# Tuning an antibody Fv against a carboxypeptidase regulatory-like domain-containing protein

The target is a carboxypeptidase regulatory-like domain-containing protein from the Bacteroidota/Chlorobiota group.

Target sequence: MQKVIKSAGLITLILVFFTLNTGFTGTNMSSDNDNSCTLTVYDSNGSKAQYVKVSTEVSGGIGCIGGRDFTTDKNGEVTLKWSKGCYLKKVYVKGKGYDVDYQNGKTYSLTMKE

Starting Fv: VH: QVQLQESGPGLVKPSETLSLTCTVSGGSISSGNDWWGWIRQPPGKGLEWIGSILSSGFTSYNPSLKSRVTISVDTSKNQFSLKMNSMTAADTAVYYCARDIGPFNIRPADDDEDYDDYWGQGTLVTVSS VL: QSALTQPPSVSGAPGQRVAISCTGSSAYNIGSNPVHWYQQLPRTAPKLLIYGDSKRLSGVPDRFSGSQSGTSASLVITGLQPEDEADYFCQSADPSTLTSVFGTGTKVTVL

Predicted complex (target, then binder):
């Protein structure tokens, strides 16, 4: 039986990890060093929030400051990433903050307040 | 403290429509971003999620039931409701209303009120001619 | 209809360890979706115990733990107590459809 809901969604995000195969592509941490999760964003009417910016706020200790910006795809999906040893404290969509408890390797949804 | 209470008929005839209302007290449906849900449990069997609603009116339904289920909310009465058409004996169950059933928005767990489920006591609905 | 499979029952003596599996089916693949666990004491409504695979609600004893790996999730009770005798249900939420599905339920018996 297919799981279906007419106004609901799955947190599924574009995974943006690429394995470096040379030293020339910079010194970015490999995907094994970052936490990541998949987020599907919905507006308050149940529509997927396509091509919207999602910003993160991290916490968890010294050096866990600042965040990163991500953009949802045509399915309202985005892969969030943060440094190991830190945790996501909040995500922001359209200037509004949401307290979160997202774990590495998991999928989530966020329904925006209006 | 938030409390939920189901109300409605305990007996429904086959092919007719079940109508239940959940009244919320000690808290407000329109505050926050909580999901308000209906769950049922046939006697001696497991739980089945029927559907859930946000205060905005946005609904989400169990796909196997959605063709005959409507959930609505009336924030001015602090109530949300279930209608289920075409009842059969297989629909005999205890029906629960609840808040935060199967959290879709994962929030931090801590020792406060931000993340707690509340259930009504349940109401038995029997489908019998 | 339930889509998650649990053993119908498990049992243990006080102080022992029991584990309850929760596995997807052809109707629902858990995948990376979060899994939640509920306890239902006799003749009562269910109550959330663990959410997001492993996070205990306030007041839930440390002897309850949850985990998820691959296509299944597990609830473990260590130091089994007589008051743990209840039905336990897993539930998974599918973020892409905003749907929820419960497991078939497991009766825990304390011998």
């Amino acid at each position: 039986m297919q799981k279906v809901i007419k106004s609901a969604g799955l947190i599924t995000l574009i995974l943006v990890f690429f394995t470096l195969n040379t030293g020339f592509t910079g010194t970015n941490m490999s995907s094994d060093n970052d936490n990541s999760c998949t987020l599907t964003v919905y507006d308050s009417n149940g529509s997927k929030a396509q091509y919207v910016k999602v910003s993160t706020e991290v916490s968890g200790g010294i050096g866990c400051i600042g965040g990163r910006d991500f953009t949802t795809d045509k399915n309202g999906e985005v892969t969030l990433k943060w440094s190991k040893g830190c945790y996501l404290k909040k995500v922001y969509v359209k200037g509004k903050g949401y307290d979160v408890d997202y774990q590495n390797g998991k999928t989530y949804s966020l329904t925006m307040k209006e | 403290q938030v409390q939920l209470q189901e109300s409605g008929p305990g007996l429904v005839k086959p092919s007719e429509t079940l109508s239940l209302t959940c009244t919320v007290s000690g808290g407000s449906i329109s505050s926050g971003n909580d999901w308000w849900g209906w769950i049922r449990q046939p006697p001696g069997k497991g739980l089945e999620w029927i559907g859930s609603i946000l205060s905005s009116g946005f609904t989400s339904y169990n796909p196997s039931l959605k063709s005959r289920v409507t959930i609505s909310v009336d924030t001015s009465k602090n109530q949300f409701s279930l209608k289920m058409n075409s009842m059969t004996a297989a629909d005999t169950a205890v029906y629960y209303c609840a808040r935060d059933i199967g959290p879709f928005n994962i929030r931090p767990a801590d020792d406060d009120e931000d993340y707690d489920d509340y259930w009504g006591q349940g109401t038995l609905v029997t489908v019998s001619s | 209809q339930s889509a998650l499979t649990q053993p119908p029952s498990v049992s243990g003596a006080p102080g022992q360890r029991v584990a309850i599996s929760c596995t997807g089916s052809s109707a629902y693949n858990i995948g990376s979706n979060p899994v939640h666990w509920y306890q239902q004491l006799p003749r009562t409504a269910p109550k959330l115990l663990i959410y997001g695979d492993s996070k205990r609600l306030s007041g839930v004893p440390d002897r309850f733990s949850g985990s998820q790996s691959g296509t299944s999730a597990s609830l473990v009770i260590t130091g089994l107590q007589p008051e743990d005798e209840a039905d336990y249900f897993c539930q998974s939420a599918d973020p892409s459809t905003l749907t929820s599905v419960f497991g078939t339920g497991t009766k825990v018996t304390v011998l």

Binder residues carry HC (heavy chain) or LC (light chain), and numbering runs sequentially along each chain. All structures and binding changes here come from computation, with no measurement to confirm them.

The site centers on the target strand from T107 to T111 and its neighboring loops. HC N33 and HC N105 hydrogen-bond to the backbone of target T111, while LC S32 and LC N33 bond to target T107. The third LC binding loop, CDR-L3, meets target Y42. LC D53 and LC K55 form salt bridges with target K106 and D101, respectively.

Each candidate is built on the working design, the best so far.

## Candidate 1: LC A27D + LC Y28W + LC S96G

When it comes to these substitutions, predicted binding gets much worse. LC A27 and LC Y28 only graze target M1, while the LC S96 backbone hydrogen-bonds to target Y42. Glycine could keep that bond but may loosen CDR-L3. No reliable pose emerges to check this.

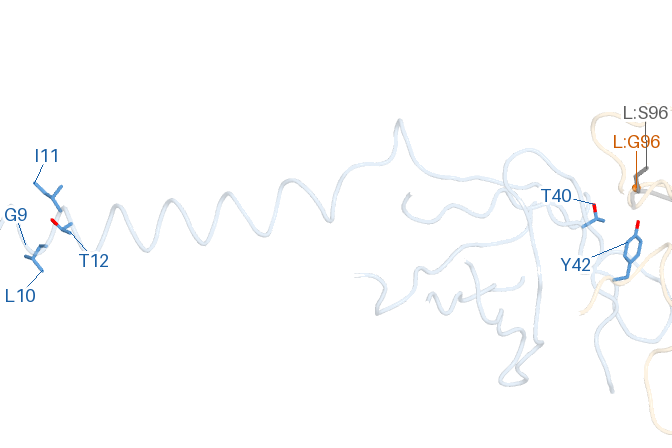
LC S96G near target T40 and Y42, with the old side chain gray, the new orange and target residues blue. The close-ups each come from a single predicted structure, whose polar contacts are dashed; the text goes by what most predictions agree on, which may be fewer bonds.

## Candidate 2: LC S26W + LC N33G

Relative to the working design, this CDR-L1 pair is predicted to strongly disfavor complex formation. LC S26 hardly reaches the target, but glycine removes the LC N33 amide that bonds to target T107. That loss is a plausible cause, although the new pose is uncertain.

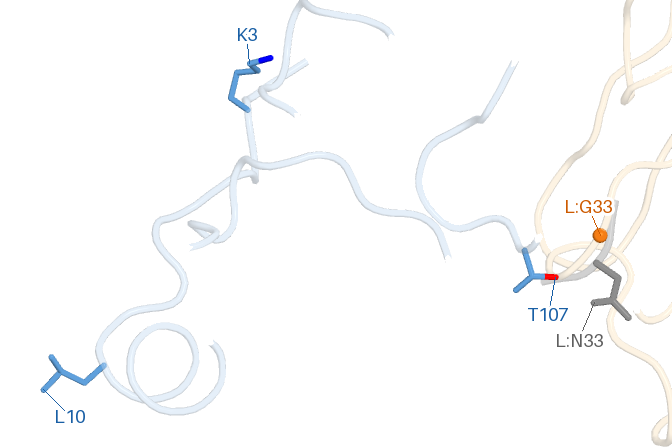
LC N33G with target K3, L10 and T107.

## Candidate 3: HC F104M + LC P95L + LC L98F

In this binder, the combination sharply reduces predicted binding. Beforehand, the HC F104 backbone bonds to target S109, LC P95 lies against target T107 through S109, and LC L98 rests on target Y42. Losing proline's rigid ring may unsettle CDR-L3, but no dependable complex is modelled.

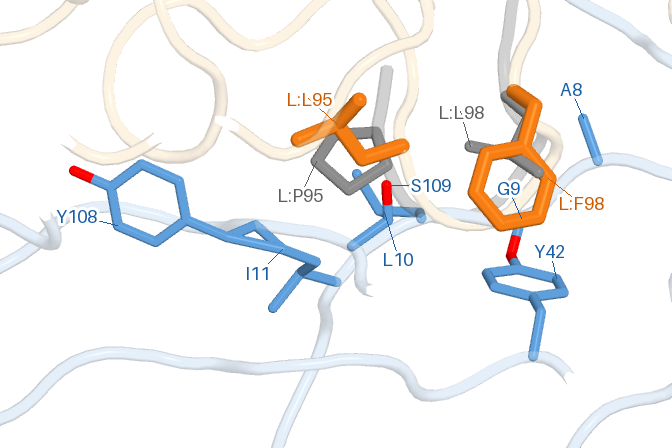
LC P95L + LC L98F overlaid on the earlier pose, near target Y42, Y108 and S109.

## Candidate 4: HC N105K + LC P95V

The prediction for this pair is much weaker binding. Lysine replaces the short amide that bonds to the target T111 backbone, and valine replaces the proline fitted against the strand. Either could explain why the Fv finds no convincing placement.

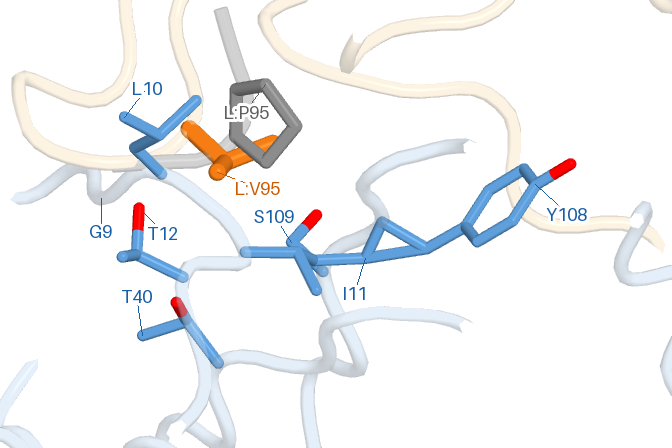
LC P95V overlaid on the earlier pose, near target T40, Y108 and S109.

## Candidate 5: HC Y61R + LC N33L + LC L98F

With these substitutions, computed binding gets far worse. HC Y61 has no lasting target contact to lose. Leucine cannot reproduce the LC N33 bond to target T107, and phenylalanine may crowd target Y42. Both explanations are inferences, since the pose is unresolved.

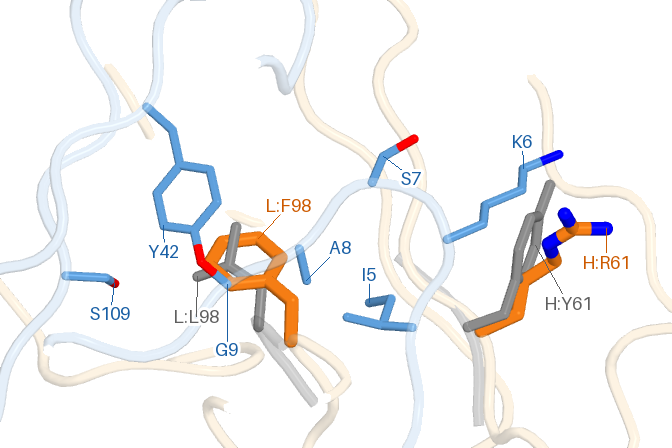
LC L98F + HC Y61R overlaid on the earlier pose, with target Y42 and S109.

## Candidate 6: HC S56M + HC R107E + LC N33Q

Compared with the working design, this set seems to strongly disfavor the modelled complex. Methionine lacks the hydroxyl that bonds to the target S44 backbone, and glutamine may be too long for the bond to target T107. HC R107 skims target D99 and D101, which could repel glutamate. No trustworthy pose separates these possibilities.

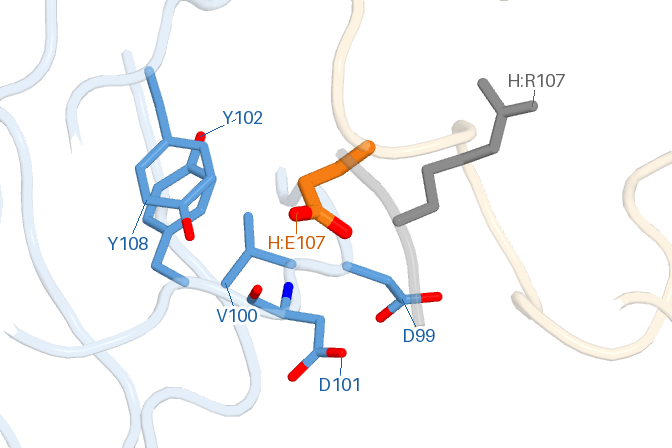
HC R107E near target D99, V100 and D101.

## Candidate 7: HC N105I + LC Y28N + LC L98K

In this Fv, the trio greatly reduces expected binding. LC Y28 is peripheral, but isoleucine removes the amide that bonds to target T111, and lysine puts charge where leucine covers target Y42. These may be chemical mismatches, though the new contacts cannot be assigned.

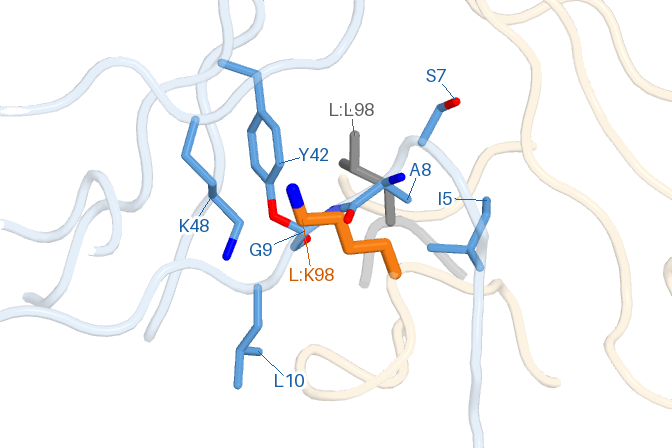
LC L98K overlaid on the earlier pose, near target Y42 and K48.

## Candidate 8: LC S32Y + LC S96M + LC L98I

The predicted call here is a large loss of binding. LC S32 and LC S96 bond through their backbones to target T107 and Y42, respectively. Bulkier residues might obstruct that close approach, and isoleucine reshapes the surface facing target Y42. The pose is unreliable, and the starting Fv remains the working design.

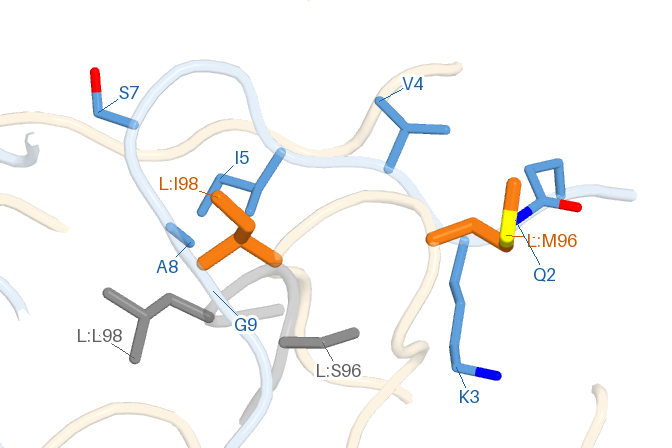
LC S96M + LC L98I overlaid on the earlier pose, with target I5, S7 and A8.

## Candidate 9: HC A109S + LC S96K

When it comes to this pair, predicted binding gets better. HC A109 in CDR-H3 has no steady contact, whereas serine touches target G97 and hydrogen-bonds to its backbone. LC K96 keeps the backbone bond to target Y42, and its long, positive side chain adds packing and a salt bridge with target E77.

The pose shifts, and HC I106 leaves target D101 and Y108 to rest on target Y98 and L110. Either substitution could drive the gain, and both enter the working design.

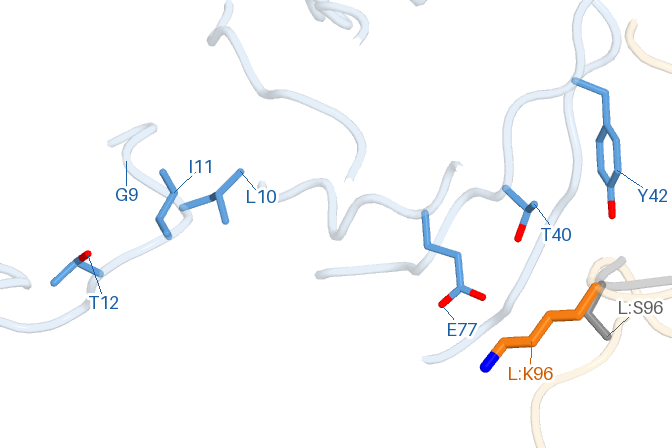
LC S96K near target T40, Y42 and E77.

## Candidate 10: LC S32H + LC L98Y

Relative to the new working design, this pair is predicted to strongly disfavor binding. LC S32 sits against target K106 and pairs backbones with target T107, while LC L98 contacts target Y42. Aromatic rings may not fit these spaces, though no credible pose confirms it. Neither is kept.

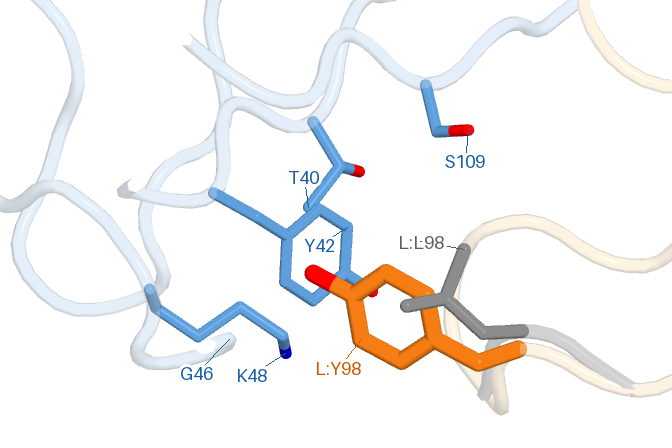
LC L98Y overlaid on the earlier pose, near target Y42, G46 and K48.

## Candidate 11: HC I106T + LC P34L

In this binder, these substitutions leave predicted binding about the same. Threonine gives up isoleucine's packing on target Y98 and L110 without finding a steady partner. LC L34 keeps proline's contact with target Y108 and adds target K106. Loss and gain may cancel, and the working design stays.

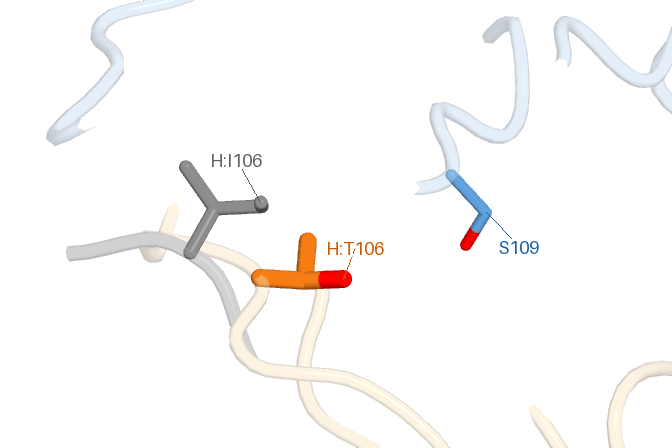
HC I106T near target S109, with the old binder overlaid on the new pose.

## Candidate 12: HC P103L + HC I106T + LC P34L

The prediction for this trio is enhanced binding. Where isoleucine offers only nonpolar packing, HC T106 hydrogen-bonds to target Y102 and the target S109 backbone, while touching target Y102 and L110. LC L34 stays on target Y108. Elsewhere, LC S32 gains packing on target T107 and the LC K96 backbone bonds to target K48, while HC R107 stops packing against target D99.

Only HC P103L separates this candidate from the previous one, so it tips the balance in this background. Its contacts do not explain why, since proline and leucine both merely brush target S109. Removing proline may let CDR-H3 reposition the threonine. All three substitutions carry forward.

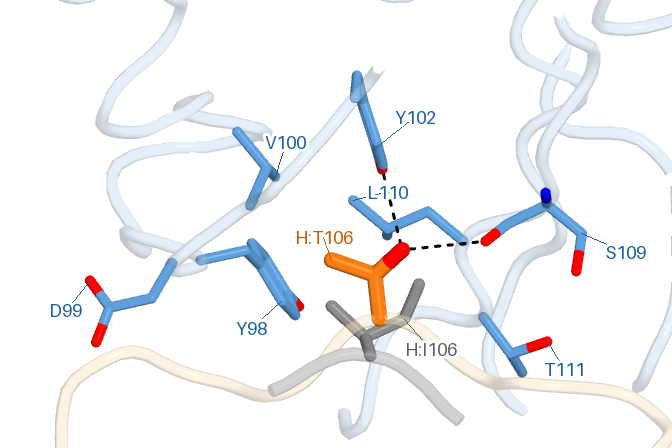
HC I106T among target Y98, Y102, S109 and L110.

## Candidate 13: LC Y28F + LC A93G

With this pair, modelled binding gets worse. Neither position contacts the target steadily, before or after, yet LC S32 loses its bond to the target G105 backbone, along with packing and a hydrogen bond at target T107. This suggests an indirect change in loop shape. The pair is dropped.

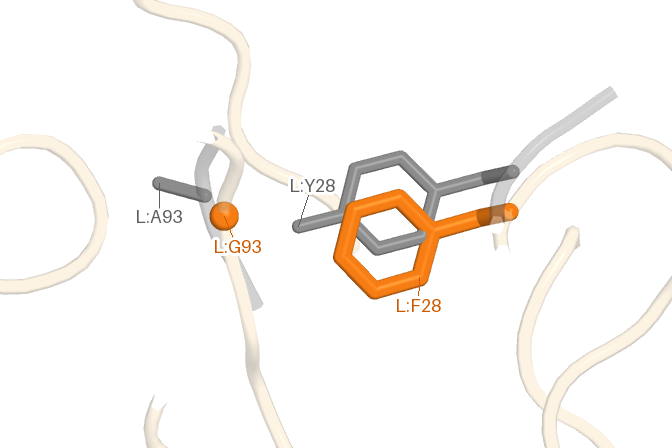
LC Y28F + LC A93G, with no target residue close enough to draw.

## Candidate 14: LC S54N + LC L57P + LC A93G

Against the working design, this set seems to leave predicted complex formation essentially unaffected. None of the old or new residues holds a target contact. LC A93G is tolerated here, hinting that LC Y28F causes the preceding loss, though neither is tested alone. The working design is unchanged.

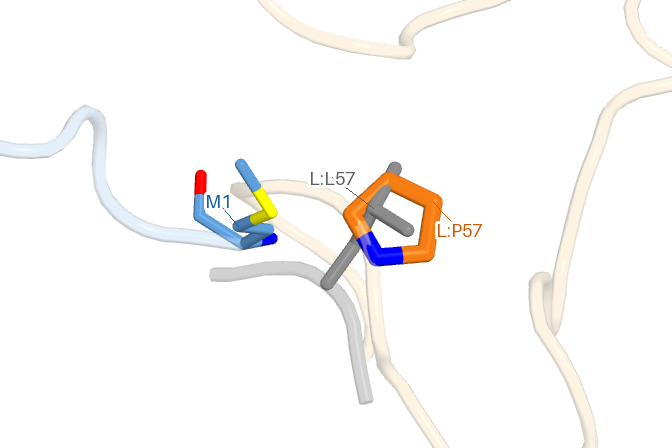
LC L57P with target M1.

## The resulting design

Candidate 12 is the best overall, combining HC P103L + HC I106T + HC A109S + LC P34L + LC S96K. It is predicted to bind far better than the starting Fv, with a confidently modelled interface.

Final sequence: VH: QVQLQESGPGLVKPSETLSLTCTVSGGSISSGNDWWGWIRQPPGKGLEWIGSILSSGFTSYNPSLKSRVTISVDTSKNQFSLKMNSMTAADTAVYYCARDIGLFNTRPSDDDEDYDDYWGQGTLVTVSS VL: QSALTQPPSVSGAPGQRVAISCTGSSAYNIGSNLVHWYQQLPRTAPKLLIYGDSKRLSGVPDRFSGSQSGTSASLVITGLQPEDEADYFCQSADPKTLTSVFGTGTKVTVL

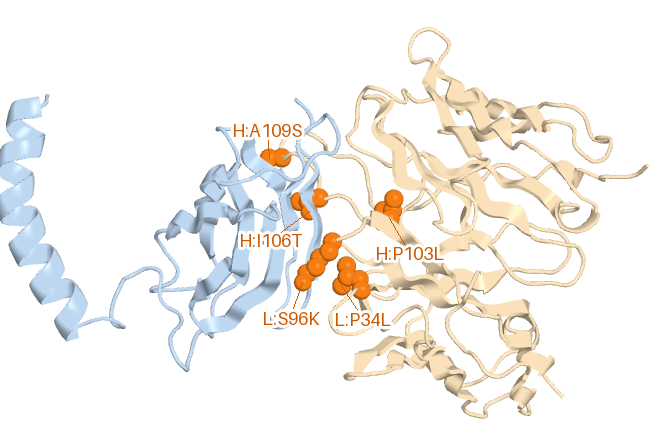
The final complex, with the target pale blue, the binder pale orange and side chains that differ from the start as orange spheres.

## What this target wants from a binder

The predictions favor compact polar residues along the target strand: LC S32 and LC N33 at target T107, and HC N33 and HC N105 at target T111. LC P95 on that strand and LC L98 on target Y42 supply nonpolar packing.

In CDR-H3, they favor small hydroxyl side chains, with HC S109 near target G97 through D99 and HC T106 at target Y102 when HC L103 accompanies it. Opposite charges surround this core: LC K96 with target E77, LC D53 with target K106, LC K55 with target D101, and HC D110 with target K96.

The predictions argue against enlarging LC S32 or replacing LC N33, LC P95, LC L98 or HC N105. Every candidate that does so fares far worse, although each carries several substitutions, so individual blame remains uncertain.